Shaping a minibinder against SsrA-binding protein

A phenylalanine on a loop marks one end of this site on bacterial SsrA-binding protein. The rest combines a glycine-containing turn at the start of a helix with strands bearing leucines and lysines. All structures and binding changes here come from a computer model, with no laboratory measurement.

Target sequence: MPTLATNKRAHFDYELLDKFEAGLVLSGAETKSTKMGHISLKGSFVTIHDSELYLTNATISHYPYANFKIAYDPTRSRKLLVKKSEIKSLIGKLHVKGLTLVPLRVYTKRRLVKLEFAVARGKKAHDKRSDIAKKEDERTIQRTMKNQ

Starting binder: SEEYIELLKAIQKFQSGKGFKRDVKKLYRRLKRMGLKNEAARKLLKMLEKVMKKPPDIEEQYALIELVYDFEDFVIARLAAERRRRR

Co-folded model of the target and the binder:
């Protein structure tokens, strides 16, 4: 259950709607690297190809201990396991223009690596500025109340 | 050995998640040809036969992934042992 990586810009860049959990299909070497925290979601996204979901452009540094001269692409696309009913639902939701799939965090569940992702809508630059101002106001309020 | 290296490559191809049916068949044939007697190999062979007959549901896919992890660990340990003997 420990979180291994987060997409730190997700809430800043997107309005997050529905959230989903997927199994992340990795090699044993990739699983070891991921559990050591050698995974980045920066610049990554979730794609659909042939009715299957993939985590694209996430970086996993190969665990060198398991490397027996086998070629490795650290940014390769990785298959996501979800139920067939969830895939159908996601395809239906993505018919709405402006919606995309955004990876949120990677974590463990027993021996498996899981990905939380969301259906999301991109934010305009104006909306992002409003969110920043709202956070700063909350910090100021919290500081003022604490000092009282 | 080269057989274990090729087996590890087949495992990693299966773990790429593209071409599931083909990659399952390839992994099954390689594993069966090697005739390994250990428990990780036996359990993986049984699951591969099952998923070749009927497409797996999500829980069966998770179970298959875990069995592949156990077998991959065996293969890596075998290769590491072989390298120590050559030194």
């Amino acid at each position: 259950m420990p979180t291994l990586a987060t997409n730190k810009r997700a809430h800043f860049d997107y309005e997050l709607l529905d959230k989903f959990e997927a199994g992340l299909v990795l090699s044993g070497a990739e699983t070891k690297s991921t559990k050591m925290g050698h995974i980045s979601l920066k610049g990554s996204f979730v794609t659909i190809h042939d009715s299957e979901l993939y985590l694209t452009n996430a970086t996993i540094s190969h665990y060198p201990y398991a490397n027996f001269k086998i070629a490795y692409d650290p940014t390769r696309s990785r298959k996501l396991l979800v139920k067939k009913s969830e895939i159908k639902s996601l395809i239906g939701k993505l018919h709405v223009k402006g919606l995309t799939l955004v990876p949120l965090r990677v974590y463990t569940k027993r021996r498996l690596v899981k990905l939380e992702f969301a259906v999301a809508r991109g934010k305009k630059a104006h909306d992002k500025r409003s969110d920043i101002a709202k956070k700063e106001d909350e910090r100021t309020i919290q500081r003022t109340m604490k000092n009282q | 050995s080269e057989e274990y290296i090729e087996l590890l490559k087949a495992i990693q191809k299966f773990q790429s998640g593209k071409g599931f049916k083909r990659d399952v068949k390839k992994l099954y044939r390689r594993l069966k040809r090697m005739g390994l007697k250990n428990e990780a190999a036996r359990k993986l062979l049984k699951m591969l036969e099952k998923v070749m007959k009927k497409p797996p549901d999500i829980e069966e896919q998770y179970a298959l992934i875990e069995l592949v992890y156990d077998f991959e660990d065996f293969v890596i340990a075998r290769l590491a042992a072989e390298r120590r003997r050559r030194r």

The 87-residue binder meets the target mainly through its first and fourth helices. Each design is compared with the baseline, the best design so far, and replacements are always in the binder.

What happens with Ile58 to Thr, Tyr62 to Leu, Ile65 to Val and Leu79 to Tyr? In the fourth helix, the first three residues surround target Leu81, Tyr62 also hydrogen-bonds to the target's Gly23 backbone, and Leu79 meets target Phe68. The calculation strongly disfavors this design. Thr58 adds a backbone bond to target Val82 and Tyr79 keeps its partner, but Leu62 loses target Gly23 and Lys114, and Val65 loses Leu81. The smaller side chains may cover the strands too thinly.

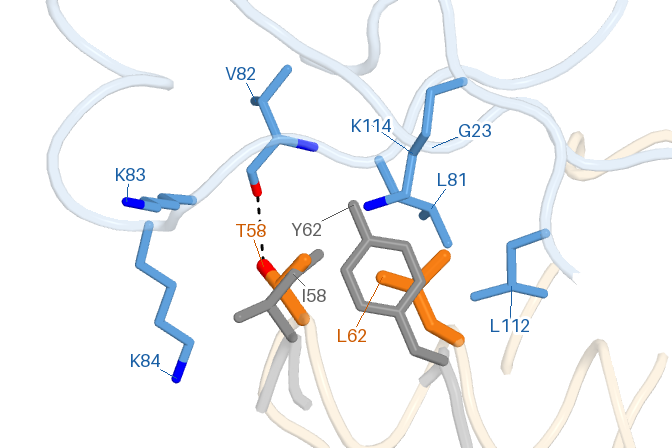
Tyr62 to Leu and Ile58 to Thr near target Leu81, Val82 and Leu112, with old side chains gray, new ones orange and target residues blue. Here and below, any dashes link polar atoms that lie close in one sampled model; a bond that most other predictions lack is treated as absent in the text.

How does the binder fare with Lys18 to Gln, Tyr62 to Phe, Tyr69 to Ala and Glu72 to Arg? Lys18, in a loop, touches target Tyr54, while the other three hydrogen-bond to target Gly23, Thr31 and Gly28, respectively. Predicted binding is far worse, and the model cannot place the binder reliably. Removing both hydroxyls and reversing a charge could each contribute.

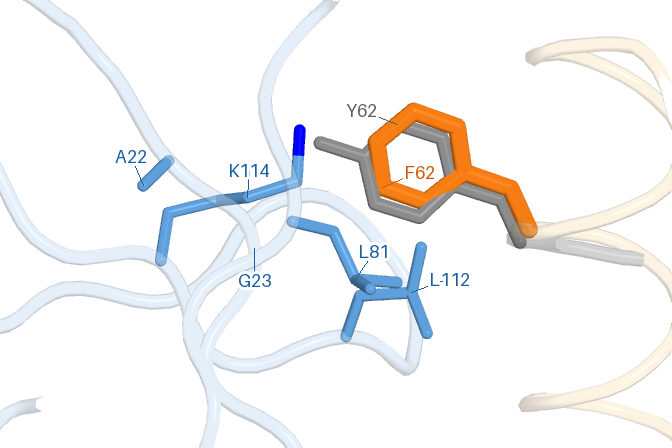
Tyr62 to Phe, laid onto the baseline's pose, near target Gly23, Leu81 and Lys114.

What about Tyr62 to Glu with Tyr69 to Gln? These tyrosines face the target's strands and its Thr31, respectively. The design is predicted to bind better and becomes the baseline. Glu62 forms a salt bridge with target Lys114 and still touches Leu112. Gln69 keeps the Thr31 bond, adds one to the target's Leu26 backbone and lies against Ser27 and Gly28. Both seem well matched to polar partners, though their contributions cannot be separated. Binder Glu66 and Asp73 also pair with target Arg111 and Lys32, as they did in the disfavored first design.

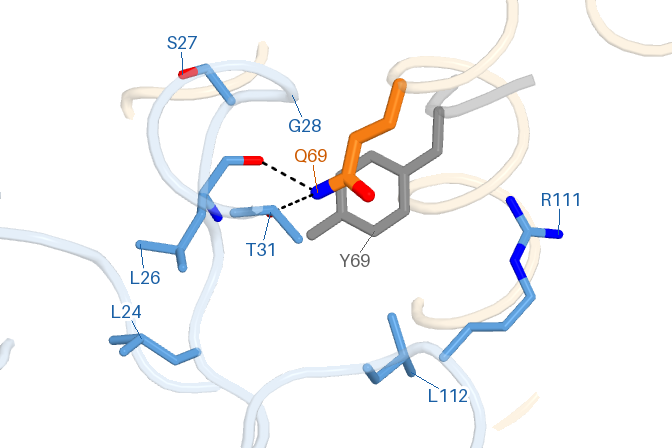
Tyr69 to Gln near target Leu26, Ser27, Gly28 and Thr31.

Does Ala80 to Ile make a difference? This fourth-helix alanine only grazes target Phe68. The prediction is essentially unchanged, so the baseline stays. Isoleucine also just brushes the ring, suggesting that the position is too peripheral to use the extra bulk.

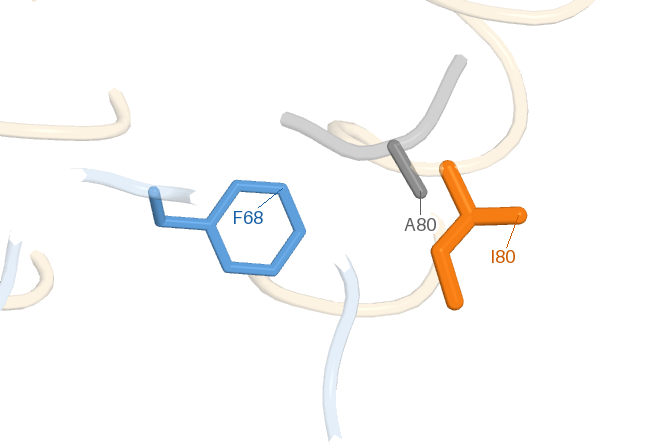
Ala80 to Ile near target Phe68.

What follows from Glu72 to Met and Leu79 to Met? Glu72 hydrogen-bonds to the target's Gly28 backbone, and Leu79 rests against target Phe68. The pair is heavily disfavored by the calculation, leaving no dependable pose. Backbone NH groups at the start of a helix suit a carboxylate, and methionine is a poor substitute, although the second replacement may also matter.

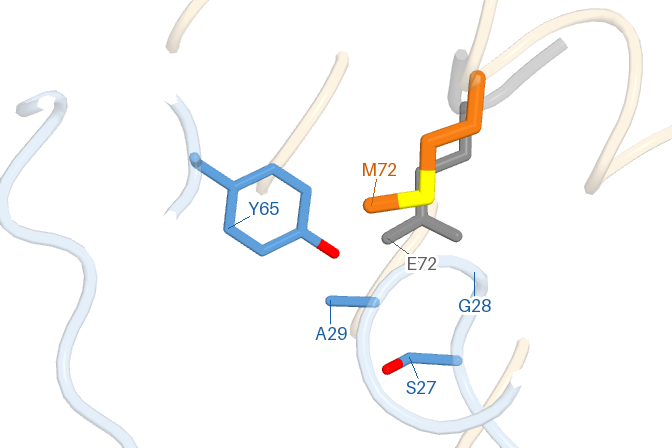
Glu72 to Met near target Ser27, Gly28 and Ala29.

How do Lys9 to Phe, Gly17 to Ala, Asp70 to Ile and Leu79 to Met work together? Lys9, in the first helix, skims target Ile70, and the loop residue Gly17 skims target Tyr54 and Lys79. Asp70 pairs with target Arg111, and Leu79 meets Phe68. Binding is predicted to be worse. Phe9 and Ala17 add no firm contact and Met79 keeps its partner, so the lost Arg111 salt bridge is a plausible cause.

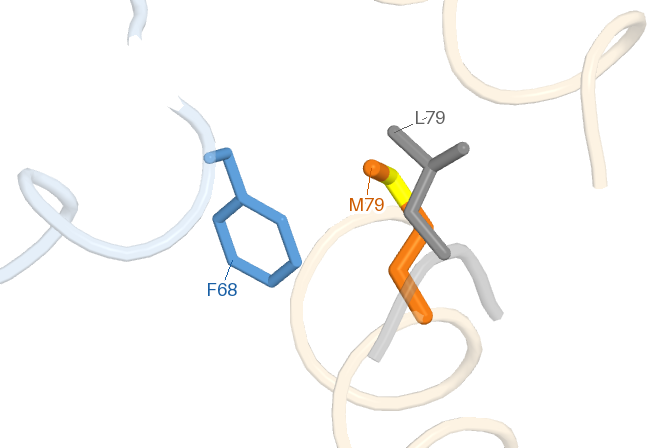
Leu79 to Met near target Phe68.

What does Lys18 to Arg do? In this baseline the lysine has only a glancing contact with target Tyr54. The calculation has no real preference, and lysine stays. Arginine keeps both the charge and the faint contact, which probably explains the tie.

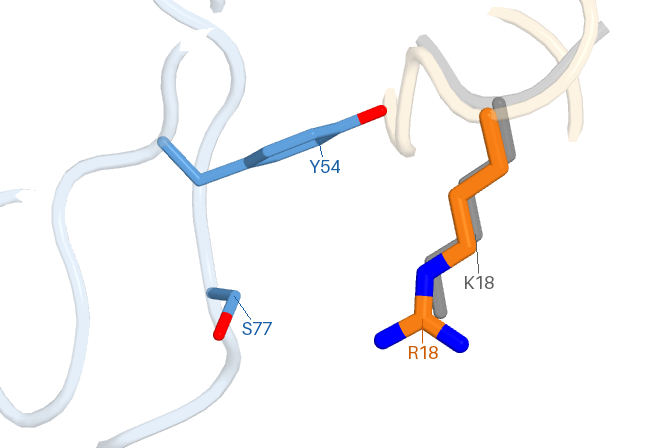
Lys18 to Arg near target Tyr54 and Ser77.

What is the effect of Ile5 to Val, Glu66 to Tyr, Glu72 to Leu and Arg83 to His? Ile5 grazes target Phe68 and Arg83 leans on it, while Glu66 pairs with target Arg111 and Glu72 bonds to Gly28. This design is predicted to bind much worse, with no trustworthy placement. Losing both carboxylates is a likely reason, and Glu72 has been replaced in every design left without a reliable pose.

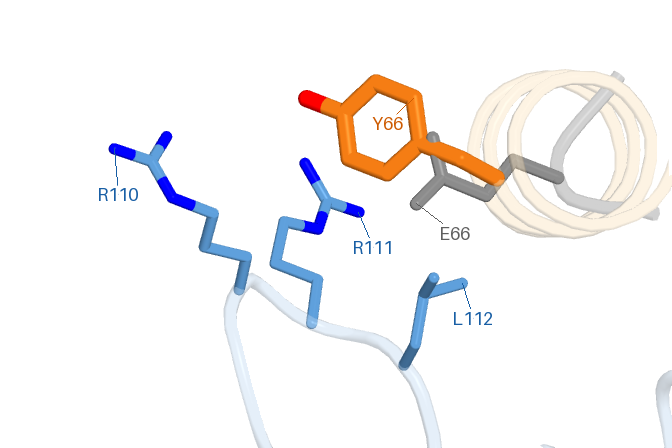
Glu66 to Tyr near target Arg111 and Leu112.

How does Glu62 to Trp fare alone? The glutamate touches target Leu112 and pairs with Lys114. The calculation disfavors the replacement. Tryptophan spreads over target Gly23, Leu81 and Leu112 but gives up the salt bridge, so extra nonpolar coverage apparently does not repay the lost charge.

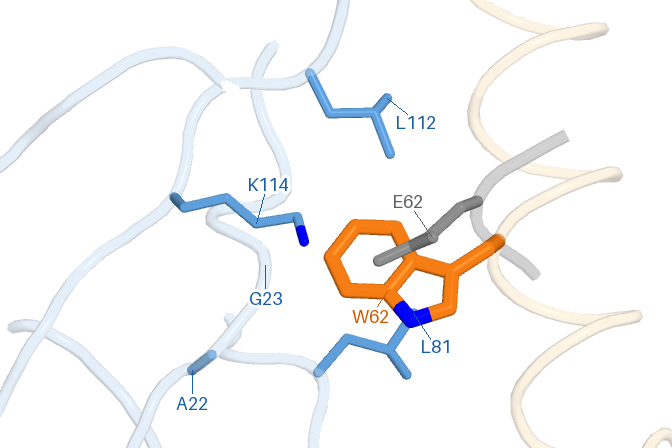
Glu62 to Trp near target Gly23, Leu81, Leu112 and Lys114.

And Gln12 to Phe? This first-helix glutamine scarcely reaches target Ile70. The replacement is favored by the calculation and joins the baseline. The ring settles against target Ser27, Tyr72 and Arg76, while binder Lys9, Ser16 and Lys18 gain contact with target Ile70, Arg76 and Tyr54, respectively. Phenylalanine probably fills unused space and seats the helix more closely.

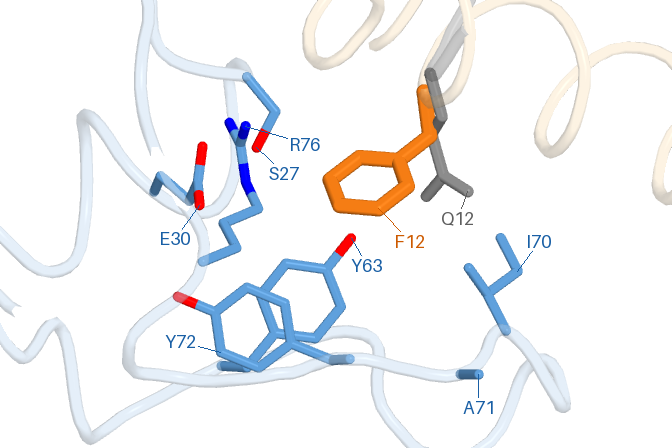
Gln12 to Phe near target Ser27, Ile70, Tyr72 and Arg76.

What comes of Glu62 to Trp, Asp70 to Gly, Glu72 to Gln and Ile76 to Thr? The acids engage target Lys114, Arg111 and the Gly28–Ala29 backbone, respectively, and Ile76 lies against target Tyr65 and Phe68. Predicted binding falls sharply. Both salt bridges vanish, Gln72 bonds only to Gly28, and Thr76 hardly reaches the rings. Trp62 is already disfavored alone, and the other losses probably compound it.

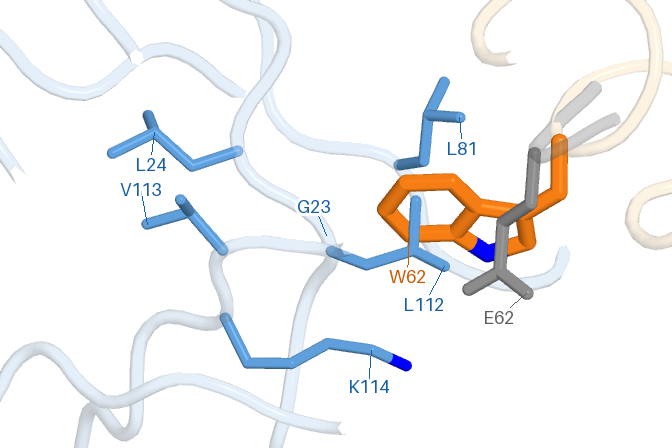
Glu62 to Trp near target Leu81, Leu112 and Lys114.

What about Ser16 to Ala, Phe20 to Leu, Phe74 to Tyr and Ile76 to Val? Ser16 touches target Arg76, the loop residue Phe20 grazes target Lys79, Phe74 has no lasting contact, and Ile76 meets target Tyr65 and Phe68. The design is predicted to bind better, and all four replacements carry forward. They make little contact themselves, apart from Val76 against Tyr65. However, binder Lys18 trades target Tyr54 for a salt bridge with Asp50 and a backbone bond with Lys79, and Glu72 gains a bond to target Tyr65. A subtle repositioning may explain the gain.

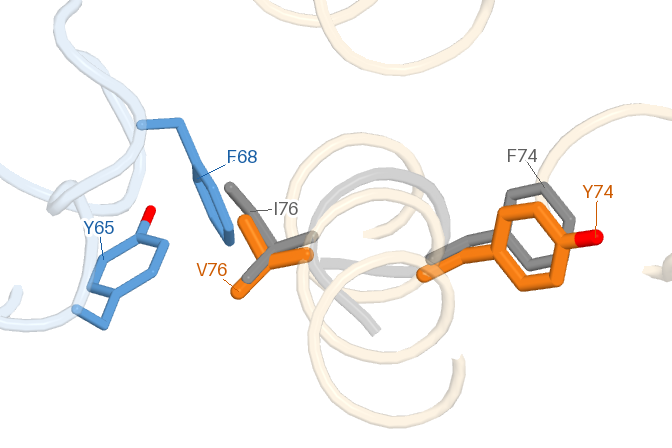
Ile76 to Val and Phe74 to Tyr, shown with target Tyr65 and Phe68.

How does the interface respond to Leu8 to Phe and Glu62 to Asp? Leu8, in the first helix, lies against target Phe68 and Ile70, and Glu62 pairs with target Lys114. The calculation strongly disfavors the combination. Phe8 meets target Tyr65 instead. Asp62 keeps its salt bridge, but binder Glu66 loses Arg111 and Ile58 loses target Lys83. Either the larger ring or the shorter acid could be shifting the binder.

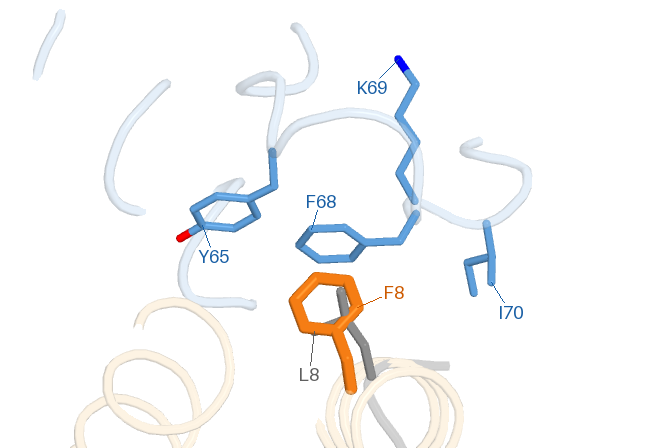
Leu8 to Phe near target Tyr65, Phe68 and Ile70.

What happens with Ile5 to Asp and Gln61 to Pro? Ile5 brushes target Phe68, and Gln61 rests on target Leu81. Much worse binding is predicted. Both contacts persist, but binder Ile65, Glu66 and Gln69 lose close contact with target Leu112, Arg111 and Ser27, respectively. Proline lacks a backbone NH and may distort the fourth helix, though the added charge could contribute.

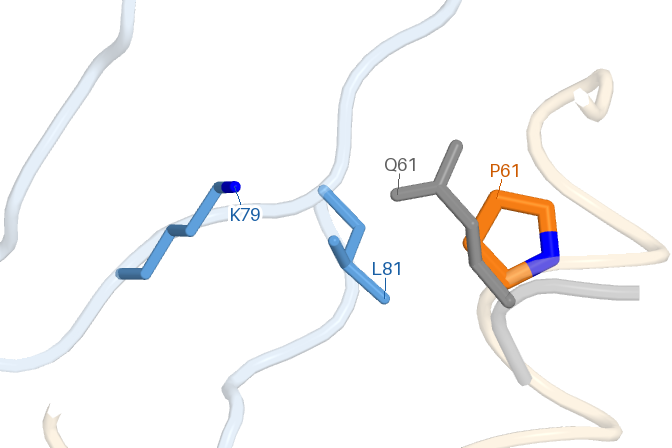
Gln61 to Pro near target Lys79 and Leu81.

What results from Phe12 to Leu, Gln15 to Asn, Glu66 to Ser and Asp70 to Glu? The first two residues now touch target Ser27, and both acids pair with target Arg111. This design is predicted to bind worse. Leu12 turns toward target Tyr65 and Ile70, Asn15 makes only faint contacts, and neither Ser66 nor Glu70 holds Arg111. Keeping a negative charge at position 70 thus seems insufficient to keep the pairing.

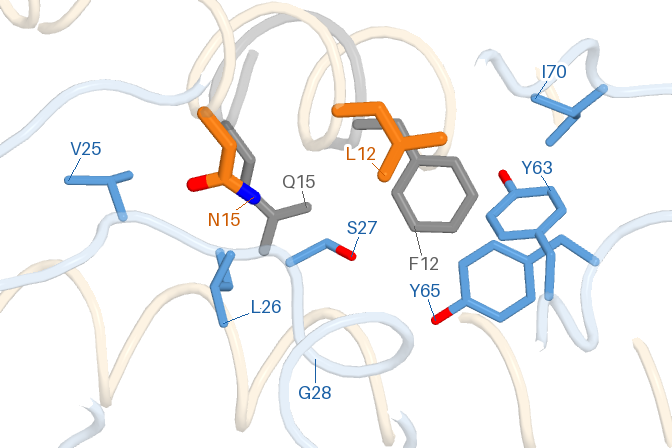
Phe12 to Leu and Gln15 to Asn near target Ser27, Tyr65 and Ile70.

How do Lys9 to Thr and Gln69 to Ser compare with the baseline? Lys9 lies along target Ile70, and Gln69 bonds to target Leu26 and Thr31. They are strongly disfavored by the calculation. Thr9 only skims Ile70 and Ser69 only skims target Gly28, with both bonds gone. These side chains are probably too short to span the gap.

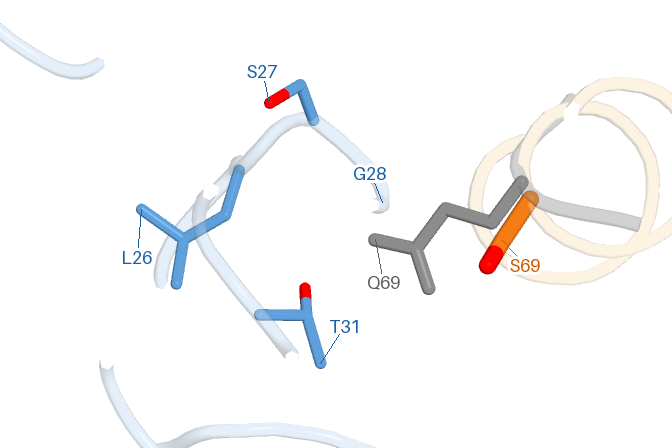
Gln69 to Ser near target Leu26, Gly28 and Thr31.

What about Leu8 to Ile, Lys9 to Asp, Gln15 to Met and Asp73 to Ile? Leu8 and Lys9 share target Ile70, Gln15 touches target Ser27, and Asp73 pairs with target Lys32. Predicted binding is far worse. Ile8 and Met15 retain their partners, whereas Asp9 and Ile73 lose touch with the target, making those two the likelier causes.

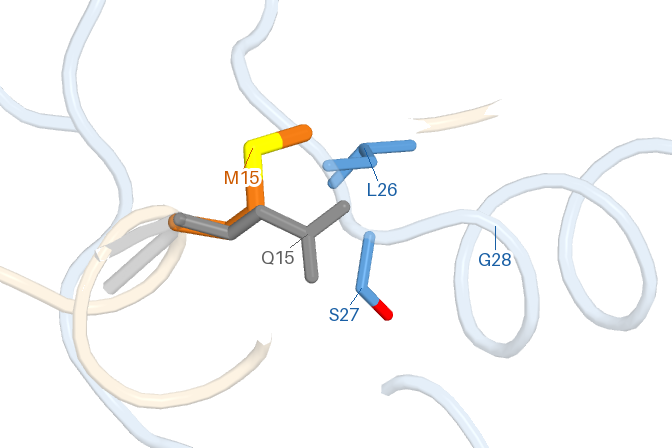
Gln15 to Met near target Leu26, Ser27 and Gly28.

What is the effect of Leu8 to Ile with Arg83 to Ser? Both original residues touch target Phe68. The calculation disfavors the pair. Ile8 keeps only target Ile70, and Ser83 merely grazes target Asn67, so reduced cover over Phe68 is the likely cost.

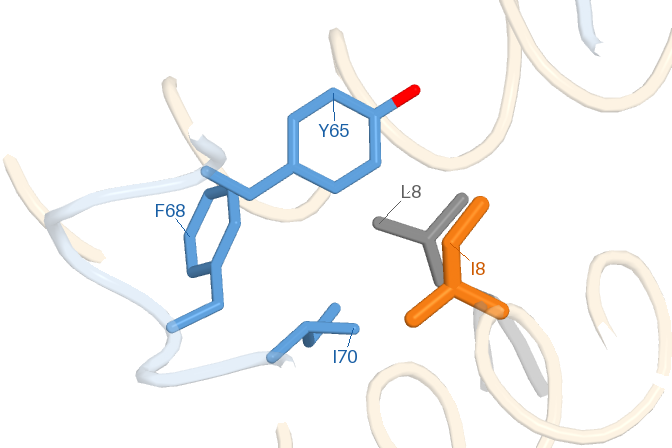
Leu8 to Ile near target Tyr65, Phe68 and Ile70.

The best design overall carries Gln12 to Phe, Ser16 to Ala, Phe20 to Leu, Tyr62 to Glu, Tyr69 to Gln, Phe74 to Tyr and Ile76 to Val. It is predicted to bind far better than the starting binder, with a confidently modelled interface.

Final binder: SEEYIELLKAIFKFQAGKGLKRDVKKLYRRLKRMGLKNEAARKLLKMLEKVMKKPPDIEEQEALIELVQDFEDYVVARLAAERRRRR

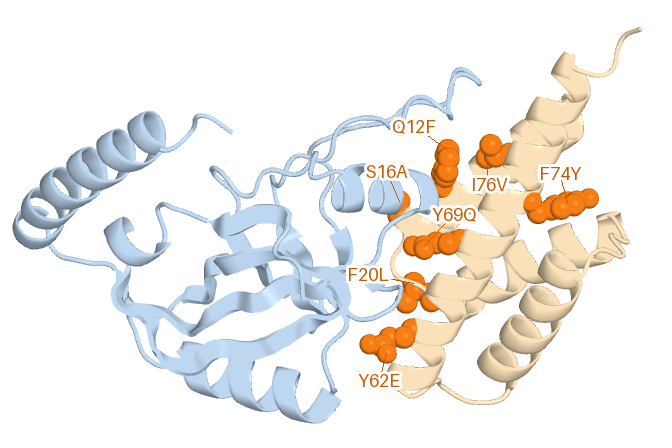
The whole final complex, with the target pale blue, the binder pale orange and side chains that differ from the start as orange spheres.

The predictions favor a fourth helix with well-placed polar groups: binder Glu62 facing target Lys114, Glu66 and Asp70 facing Arg111, and Asp73 facing Lys32. At the target's turn, they favor binder Gln69 reaching Leu26 and Thr31, and Glu72 accepting backbone bonds from Gly28 and Ala29.

Around this core, they favor close nonpolar contact: binder Ile58, Gln61 and Ile65 over target Leu81, and Leu8, Leu79 and Arg83 around target Phe68. Position 12 suits an aromatic ring near target Ser27, and position 9 a long side chain along target Ile70. The calculation disfavors designs that remove the acids, shorten Gln69, uncover Phe68 or put proline in the fourth helix. Most of these lessons come from combined replacements, and the directly isolated preferences are Phe over Gln at position 12 and Glu over Trp at position 62.